User: The target is an ArsR family transcriptional regulator from Corynebacterium renale, possibly just one domain of it, and the binder is a nanobody.

Target sequence: MPYSSRGDSVSPASVLLSAISSPLRMQLIFLLADGNRTVGEMVQAVAKSQPLVSQNLKILKETGVVTCTRQGRAMIYHLNKTSVLDLIALAHKIAVEESPSLEDF

Starting nanobody, numbered sequentially along the chain: DVQLVESGGGVVQPGGSLRLSCVASGYDLINLQTGWYRQAPGKEREKVAHIFPFFFTEYADSAKGRFTISRDESKNTVYLQMNSLRPEDTAAYYCRATHVSLKEEYWGQGTLVTVSS

What does the site look like?

Reply: It is mostly helical. The target offers nonpolar Phe30, Leu31, Leu85, Ile88 and Ala89, along with His92, the charged Asp34, Asp86 and Lys93, and Arg37 on a loop. All structures and effects on binding here are computed, not measured.

User: Each round modifies the incumbent, the best design so far. What happens with H50E and S101H?

Reply: His50 in CDR2 hydrogen-bonds to target Asp34, and Ser101 in CDR3 to target Asp86 and the Thr82 backbone. The pair scores below the start, with no reliable binding pose. Glutamate may repel Asp34, though either mutation could be responsible.

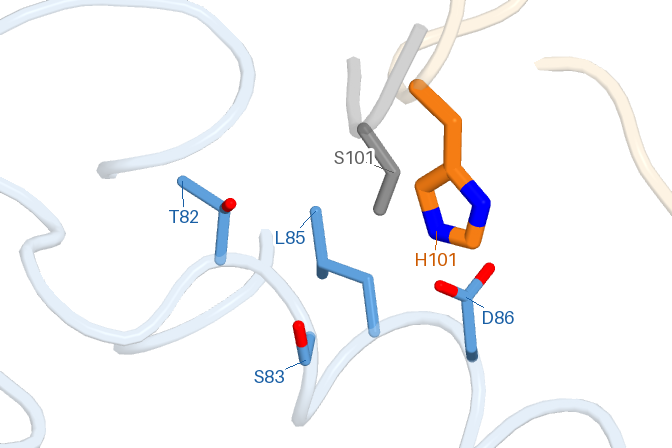
S101H beside target Thr82, Leu85 and Asp86, with the old side chain gray, the new one orange and the target's residues blue. The close-ups each come from a single predicted structure, whose polar contacts are dashed; the text follows the consensus of the predictions, so the two can differ.

User: And S101T, at that same hydrogen-bonding serine?

Reply: It scores level with the start, which stays. Threonine keeps the bond to target Asp86 and rests against Leu85, but loses the bond to Thr82, perhaps an even trade.

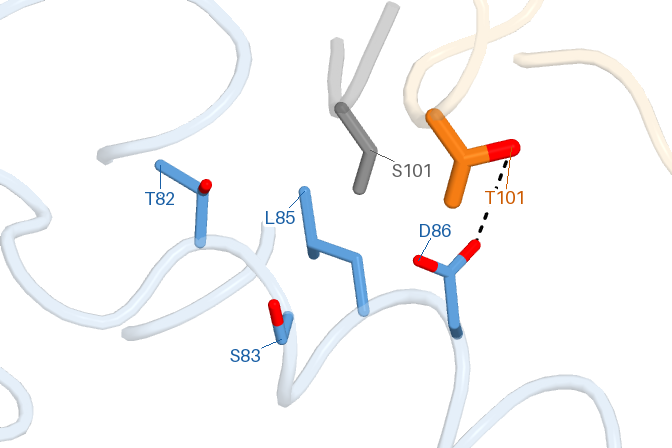
S101T near target Thr82, Leu85 and Asp86.

User: What about N31T, F54V, E58Y and S101E?

Reply: Asn31 in CDR1 grazes target Ala89. In CDR2, Phe54 lies against target Phe30, Ile88 and His92, and Glu58 forms a salt bridge with target Arg37. Ser101 bonds to target Thr82 and Asp86. The set is expected to hurt, and its pose is uncertain. Losing a ring, losing a salt bridge and placing an acid near Asp86 are all plausible causes.

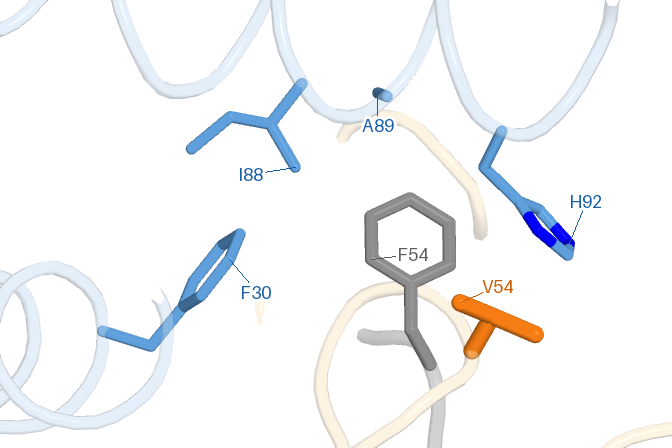
F54V with target Phe30, Ile88, Ala89 and His92.

User: How do Q33K and P53I fare?

Reply: Gln33 in CDR1 bonds to the backbone of target Phe30, a residue that Pro53 in CDR2 also touches. The prediction hardly moves, so neither is kept. Lys33 pairs with target Asp34, and Ile53 adds target Leu85 and Ala89. The lost backbone bond, and binder Phe52 leaving target Leu31, may offset those gains.

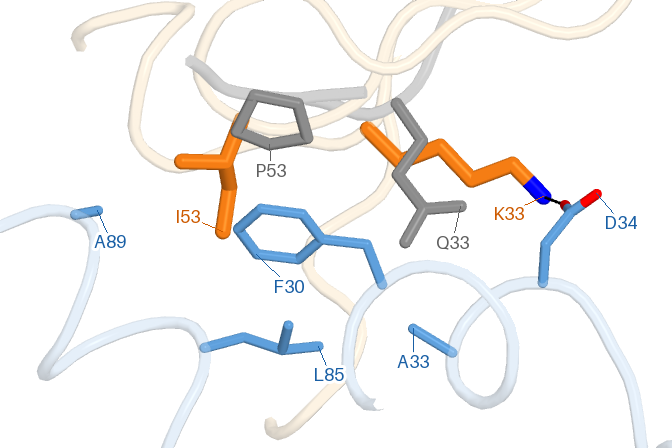
P53I and Q33K among target Phe30, Asp34, Leu85 and Ala89.

User: What does N31I do?

Reply: Asn31 only brushes target Ala89. The variant ties with the start and is set aside. Isoleucine finds no lasting contact, so little seems gained or lost.

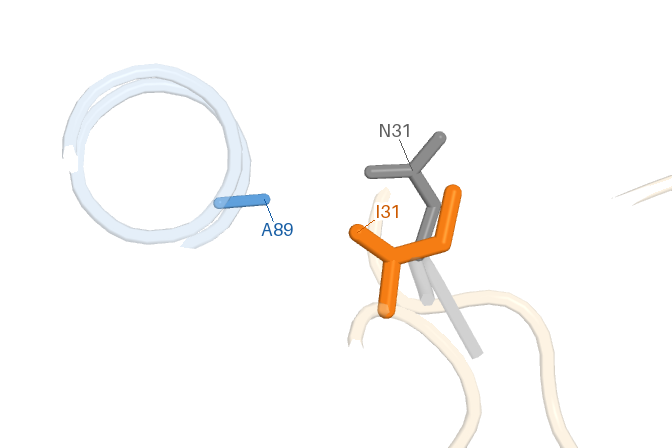
N31I near target Ala89.

User: And F56Y?

Reply: Phe56 in CDR2 sits against target Gln27 and Leu31. Tyrosine is expected to reduce affinity, and no dependable pose emerges. The only addition is a hydroxyl, which may be crowded or lack a polar partner there.

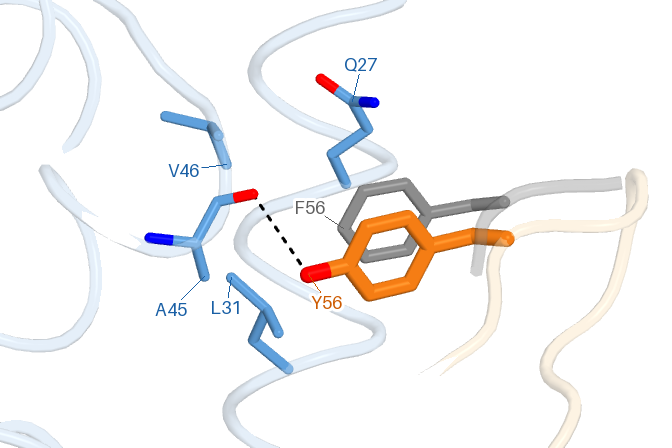
F56Y with target Gln27, Leu31, Ala45 and Val46.

User: What about P53L?

Reply: Pro53 touches just target Phe30. Leucine comes out ahead in the prediction and gives a new incumbent. It keeps Phe30 and reaches target Ile88 and Ala89, probably filling a nonpolar gap. Isoleucine brought no gain here, but it has a different shape and came with Q33K.

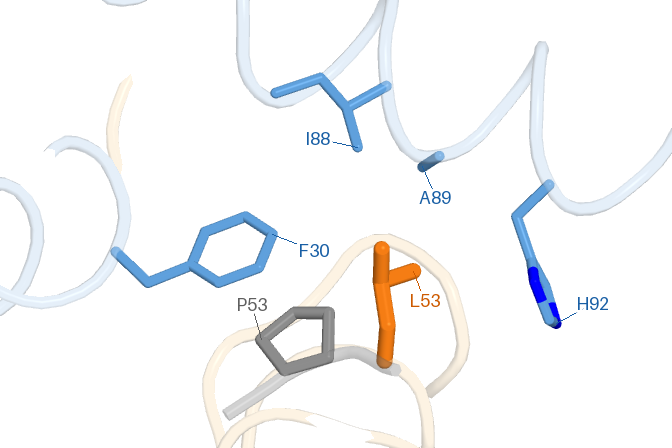
P53L with target Phe30, Ile88 and Ala89.

User: How does V100A compare with that?

Reply: Val100 in CDR3 now contacts target Thr82 and Leu85. The score is essentially unchanged, and the incumbent stands. Alanine only skims those residues and target Ala33, suggesting valine's bulk contributes little.

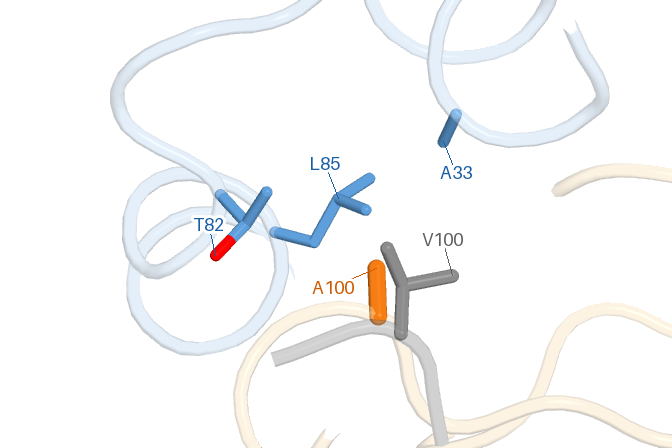
V100A near target Ala33, Thr82 and Leu85.

User: What of F52Y with K103G?

Reply: Phe52 in CDR2 leans on target Phe30 and Leu85, while Lys103 in CDR3 has no stable contact. Together they score below the incumbent. Tyr52 meets target Phe30, Leu31 and Asp34 and hydrogen-bonds to Arg37, but binder Leu53 loses target Ile88 and binder Phe56 loses target Phe30. That shifted packing may be the cost, though neither mutation can be singled out.

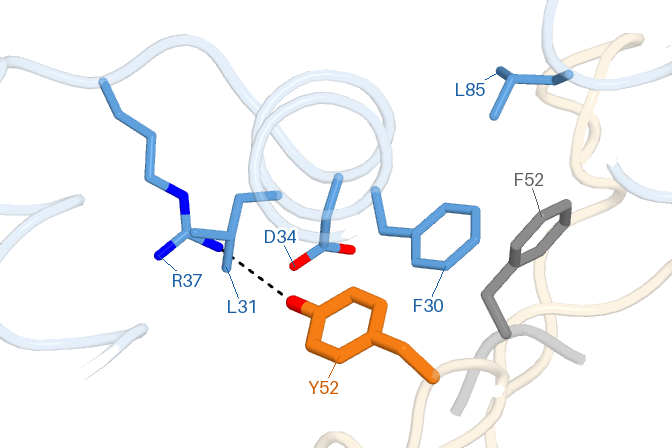
F52Y with target Phe30, Leu31, Asp34 and Arg37.

User: And I30Q, F55M, F56L and E58Y?

Reply: Ile30 in CDR1 touches target His92, Phe56 covers target Gln27, Phe30 and Leu31, and Glu58 pairs with target Arg37. Phe55 in CDR2 has no steady partner. This design falls far behind in the prediction, without a trustworthy pose. Giving up both the ring at 56 and the salt bridge is a likely, but unisolated, cause.

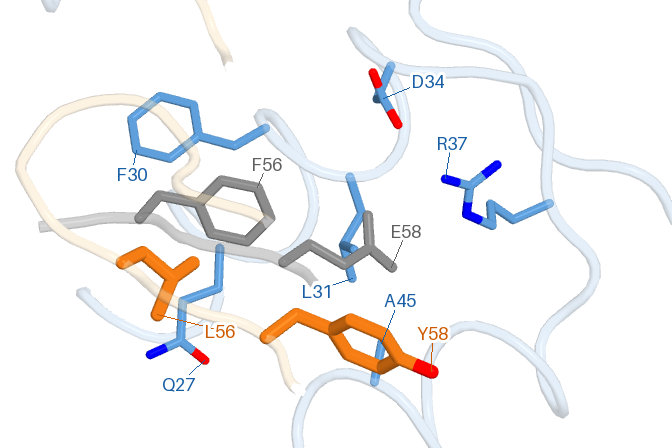
F56L and E58Y with target Gln27, Phe30, Leu31 and Arg37.

User: What do N31A, L53M and F54Y give?

Reply: Asn31 grazes target Ala89, Leu53 meets target Phe30, Ile88 and Ala89, and Phe54 rests on target His92. The result is a predicted draw, so the incumbent remains. Ala31 and Tyr54 repeat the old contacts, and Met53 loses only Ile88, so the fit seems largely preserved.

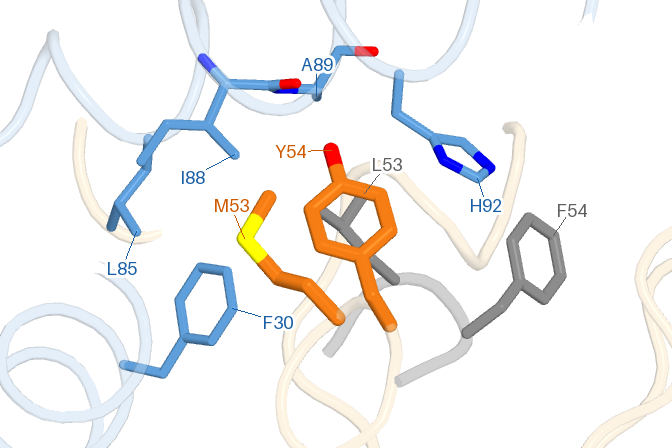
L53M and F54Y with target Phe30, Ile88, Ala89 and His92.

User: How about I30S, N31Y, V100A and K103G?

Reply: Ile30 touches target His92, Asn31 just reaches target Ala89, Val100 contacts target Thr82 and Leu85, and Lys103 has no regular partner. The set is expected to help, and all of it carries forward. Tyr31 spreads over target Asp86, Ala89, Leu90 and Lys93. Binder Ser30 also meets that lysine, and binder Asp28 forms a salt bridge with it. Ala100 touches only lightly, and Gly103 stays free. The tyrosine's broad coverage is the likeliest explanation, though it is never tested alone.

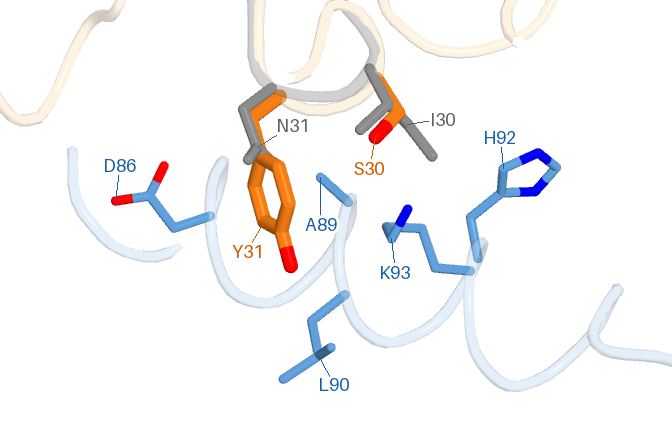
N31Y and I30S with target Asp86, Ala89, Leu90, His92 and Lys93.

User: What happens with D28S, F52H, F54G and H99R?

Reply: Asp28 in CDR1 pairs with target Lys93, and His99 in CDR3 bonds to target Asp86. Phe52 lies on target Phe30, Leu31 and Asp34, and Phe54 on target Phe30, Ile88 and His92. The combination scores below the incumbent. His52 retains only Phe30, and the other new residues hold no contact. Stripping aromatic cover from the nonpolar patch probably matters.

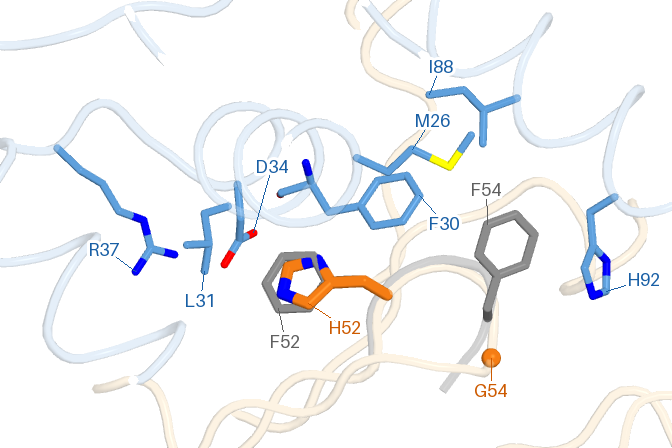
F52H and F54G with target Phe30, Leu31, Asp34, Ile88 and His92.

User: And F52Y, F55G and L102R?

Reply: Phe52 covers target Phe30, Leu31 and Asp34, while Phe55 and CDR3's Leu102 make no consistent contact. These are expected to enhance affinity and join the incumbent. Tyr52 keeps the packing and hydrogen-bonds to target Asp34 and Arg37. Gly55 and Arg102 stay unengaged, and the contacts with target Lys93 lapse. The hydroxyl may help, but F52Y also appeared in a losing pair, so its surroundings or companions seem to matter.

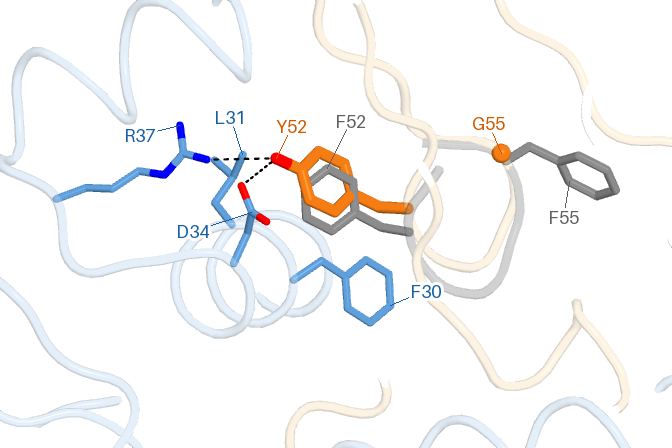
F52Y and F55G with target Phe30, Leu31, Asp34 and Arg37.

User: What about L29I with H99R?

Reply: Leu29 in CDR1 has no stable contact, and His99 now only brushes target Asp86. The pair scores above the incumbent and replaces it. Neither new residue holds the target, but binder Tyr31 gains a hydrogen bond to target His92 and regains Lys93. The effect may be indirect, through loop shape.

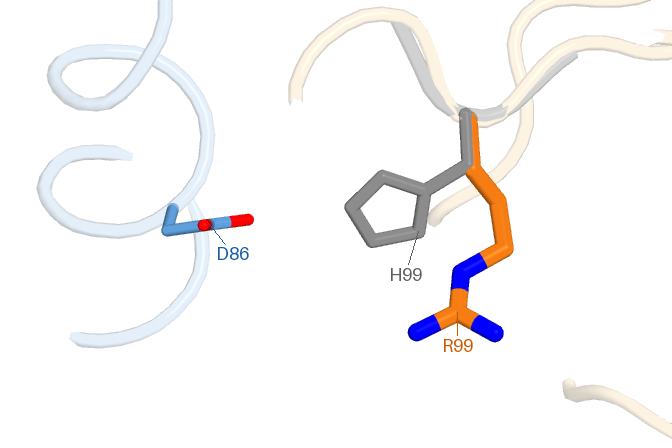
H99R near target Asp86.

User: And H50N?

Reply: His50 hydrogen-bonds to target Asp34. Asparagine is expected to help and is kept. It makes the same bond, while binder Gln33 loses its hold on target Phe30 and binder Tyr31 packs less against target His92. A smaller donor may fit better, but the contacts don't explain the gain.

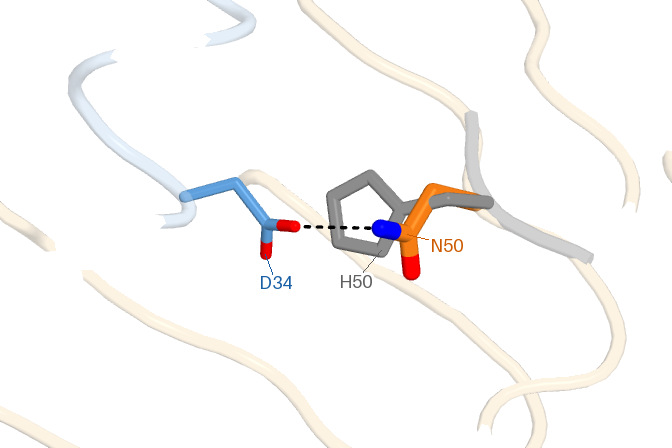
H50N beside target Asp34.

User: How do Y31N, Q33S, L53F and A100V fare?

Reply: Tyr31 lies on target Ala89 and Lys93 and bonds to His92. Gln33 skims target Phe30, Ala33 and Asp34, Leu53 touches target Phe30, and Ala100 meets target Ala33. The set scores far below the incumbent and is dropped. Asn31 and Ser33 lose contact, and Val100 touches only faintly. Phe53 adds target Ala89 and His92, but binder Asn50 and Tyr52 lose contacts with target Asp34. Removing the tyrosine and wedging in a larger ring could both contribute.

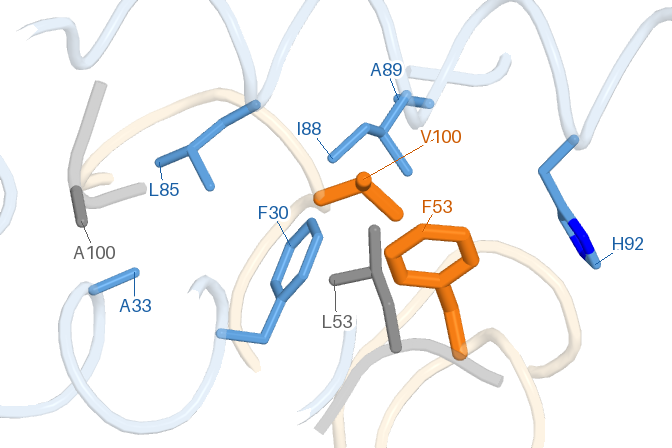
L53F and A100V with target Phe30, Ala33, Leu85, Ala89 and His92.

User: Which design is best overall?

Reply: The one from the H50N round, which scores far above the start and has a confidently predicted interface. It carries L29I, I30S, N31Y, H50N, F52Y, P53L, F55G, H99R, V100A, L102R and K103G.

Final sequence: DVQLVESGGGVVQPGGSLRLSCVASGYDISYLQTGWYRQAPGKEREKVANIYLFGFTEYADSAKGRFTISRDESKNTVYLQMNSLRPEDTAAYYCRATRASRGEEYWGQGTLVTVSS

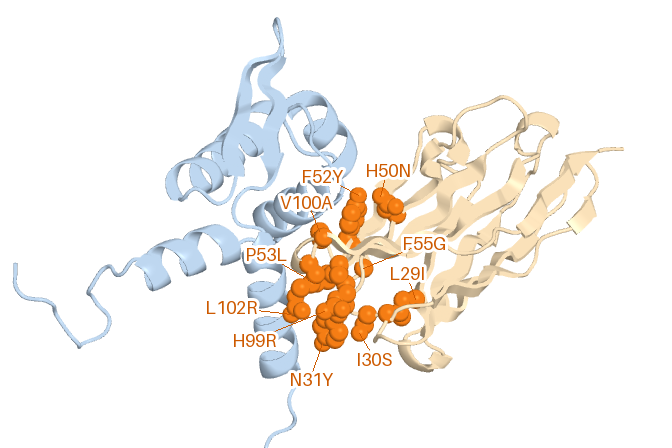
The final complex, with the target pale blue, the binder pale orange and side chains that differ from the start as orange spheres.

User: So what does this target want from a binder?

Reply: The predictions favor nonpolar cover around target Phe30, supplied by aromatic rings at binder positions 52, 54 and 56 and leucine at 53. They also favor designs with tyrosine at 31, spanning target Ala89, His92 and Lys93.

Around that core, they favor polar partners for the target's charges. Target Asp34 takes a hydrogen bond from binder Asn50 and salt bridges from framework Lys47 and CDR3's Arg96. Target Arg37 pairs with binder Glu58 and the Tyr52 hydroxyl. Target Asp86 takes a small hydroxyl side chain at binder position 101 and, in the final model, a salt bridge from binder Arg102. Alanine suffices at binder position 100.

The clearest thing to avoid is tyrosine at 56. With less certainty, since these came in groups, the predictions disfavor shrinking the rings at 31, 52, 54 or 56, putting phenylalanine at 53, replacing Glu58 with tyrosine, and placing acids at 50 or 101, next to the target's aspartates.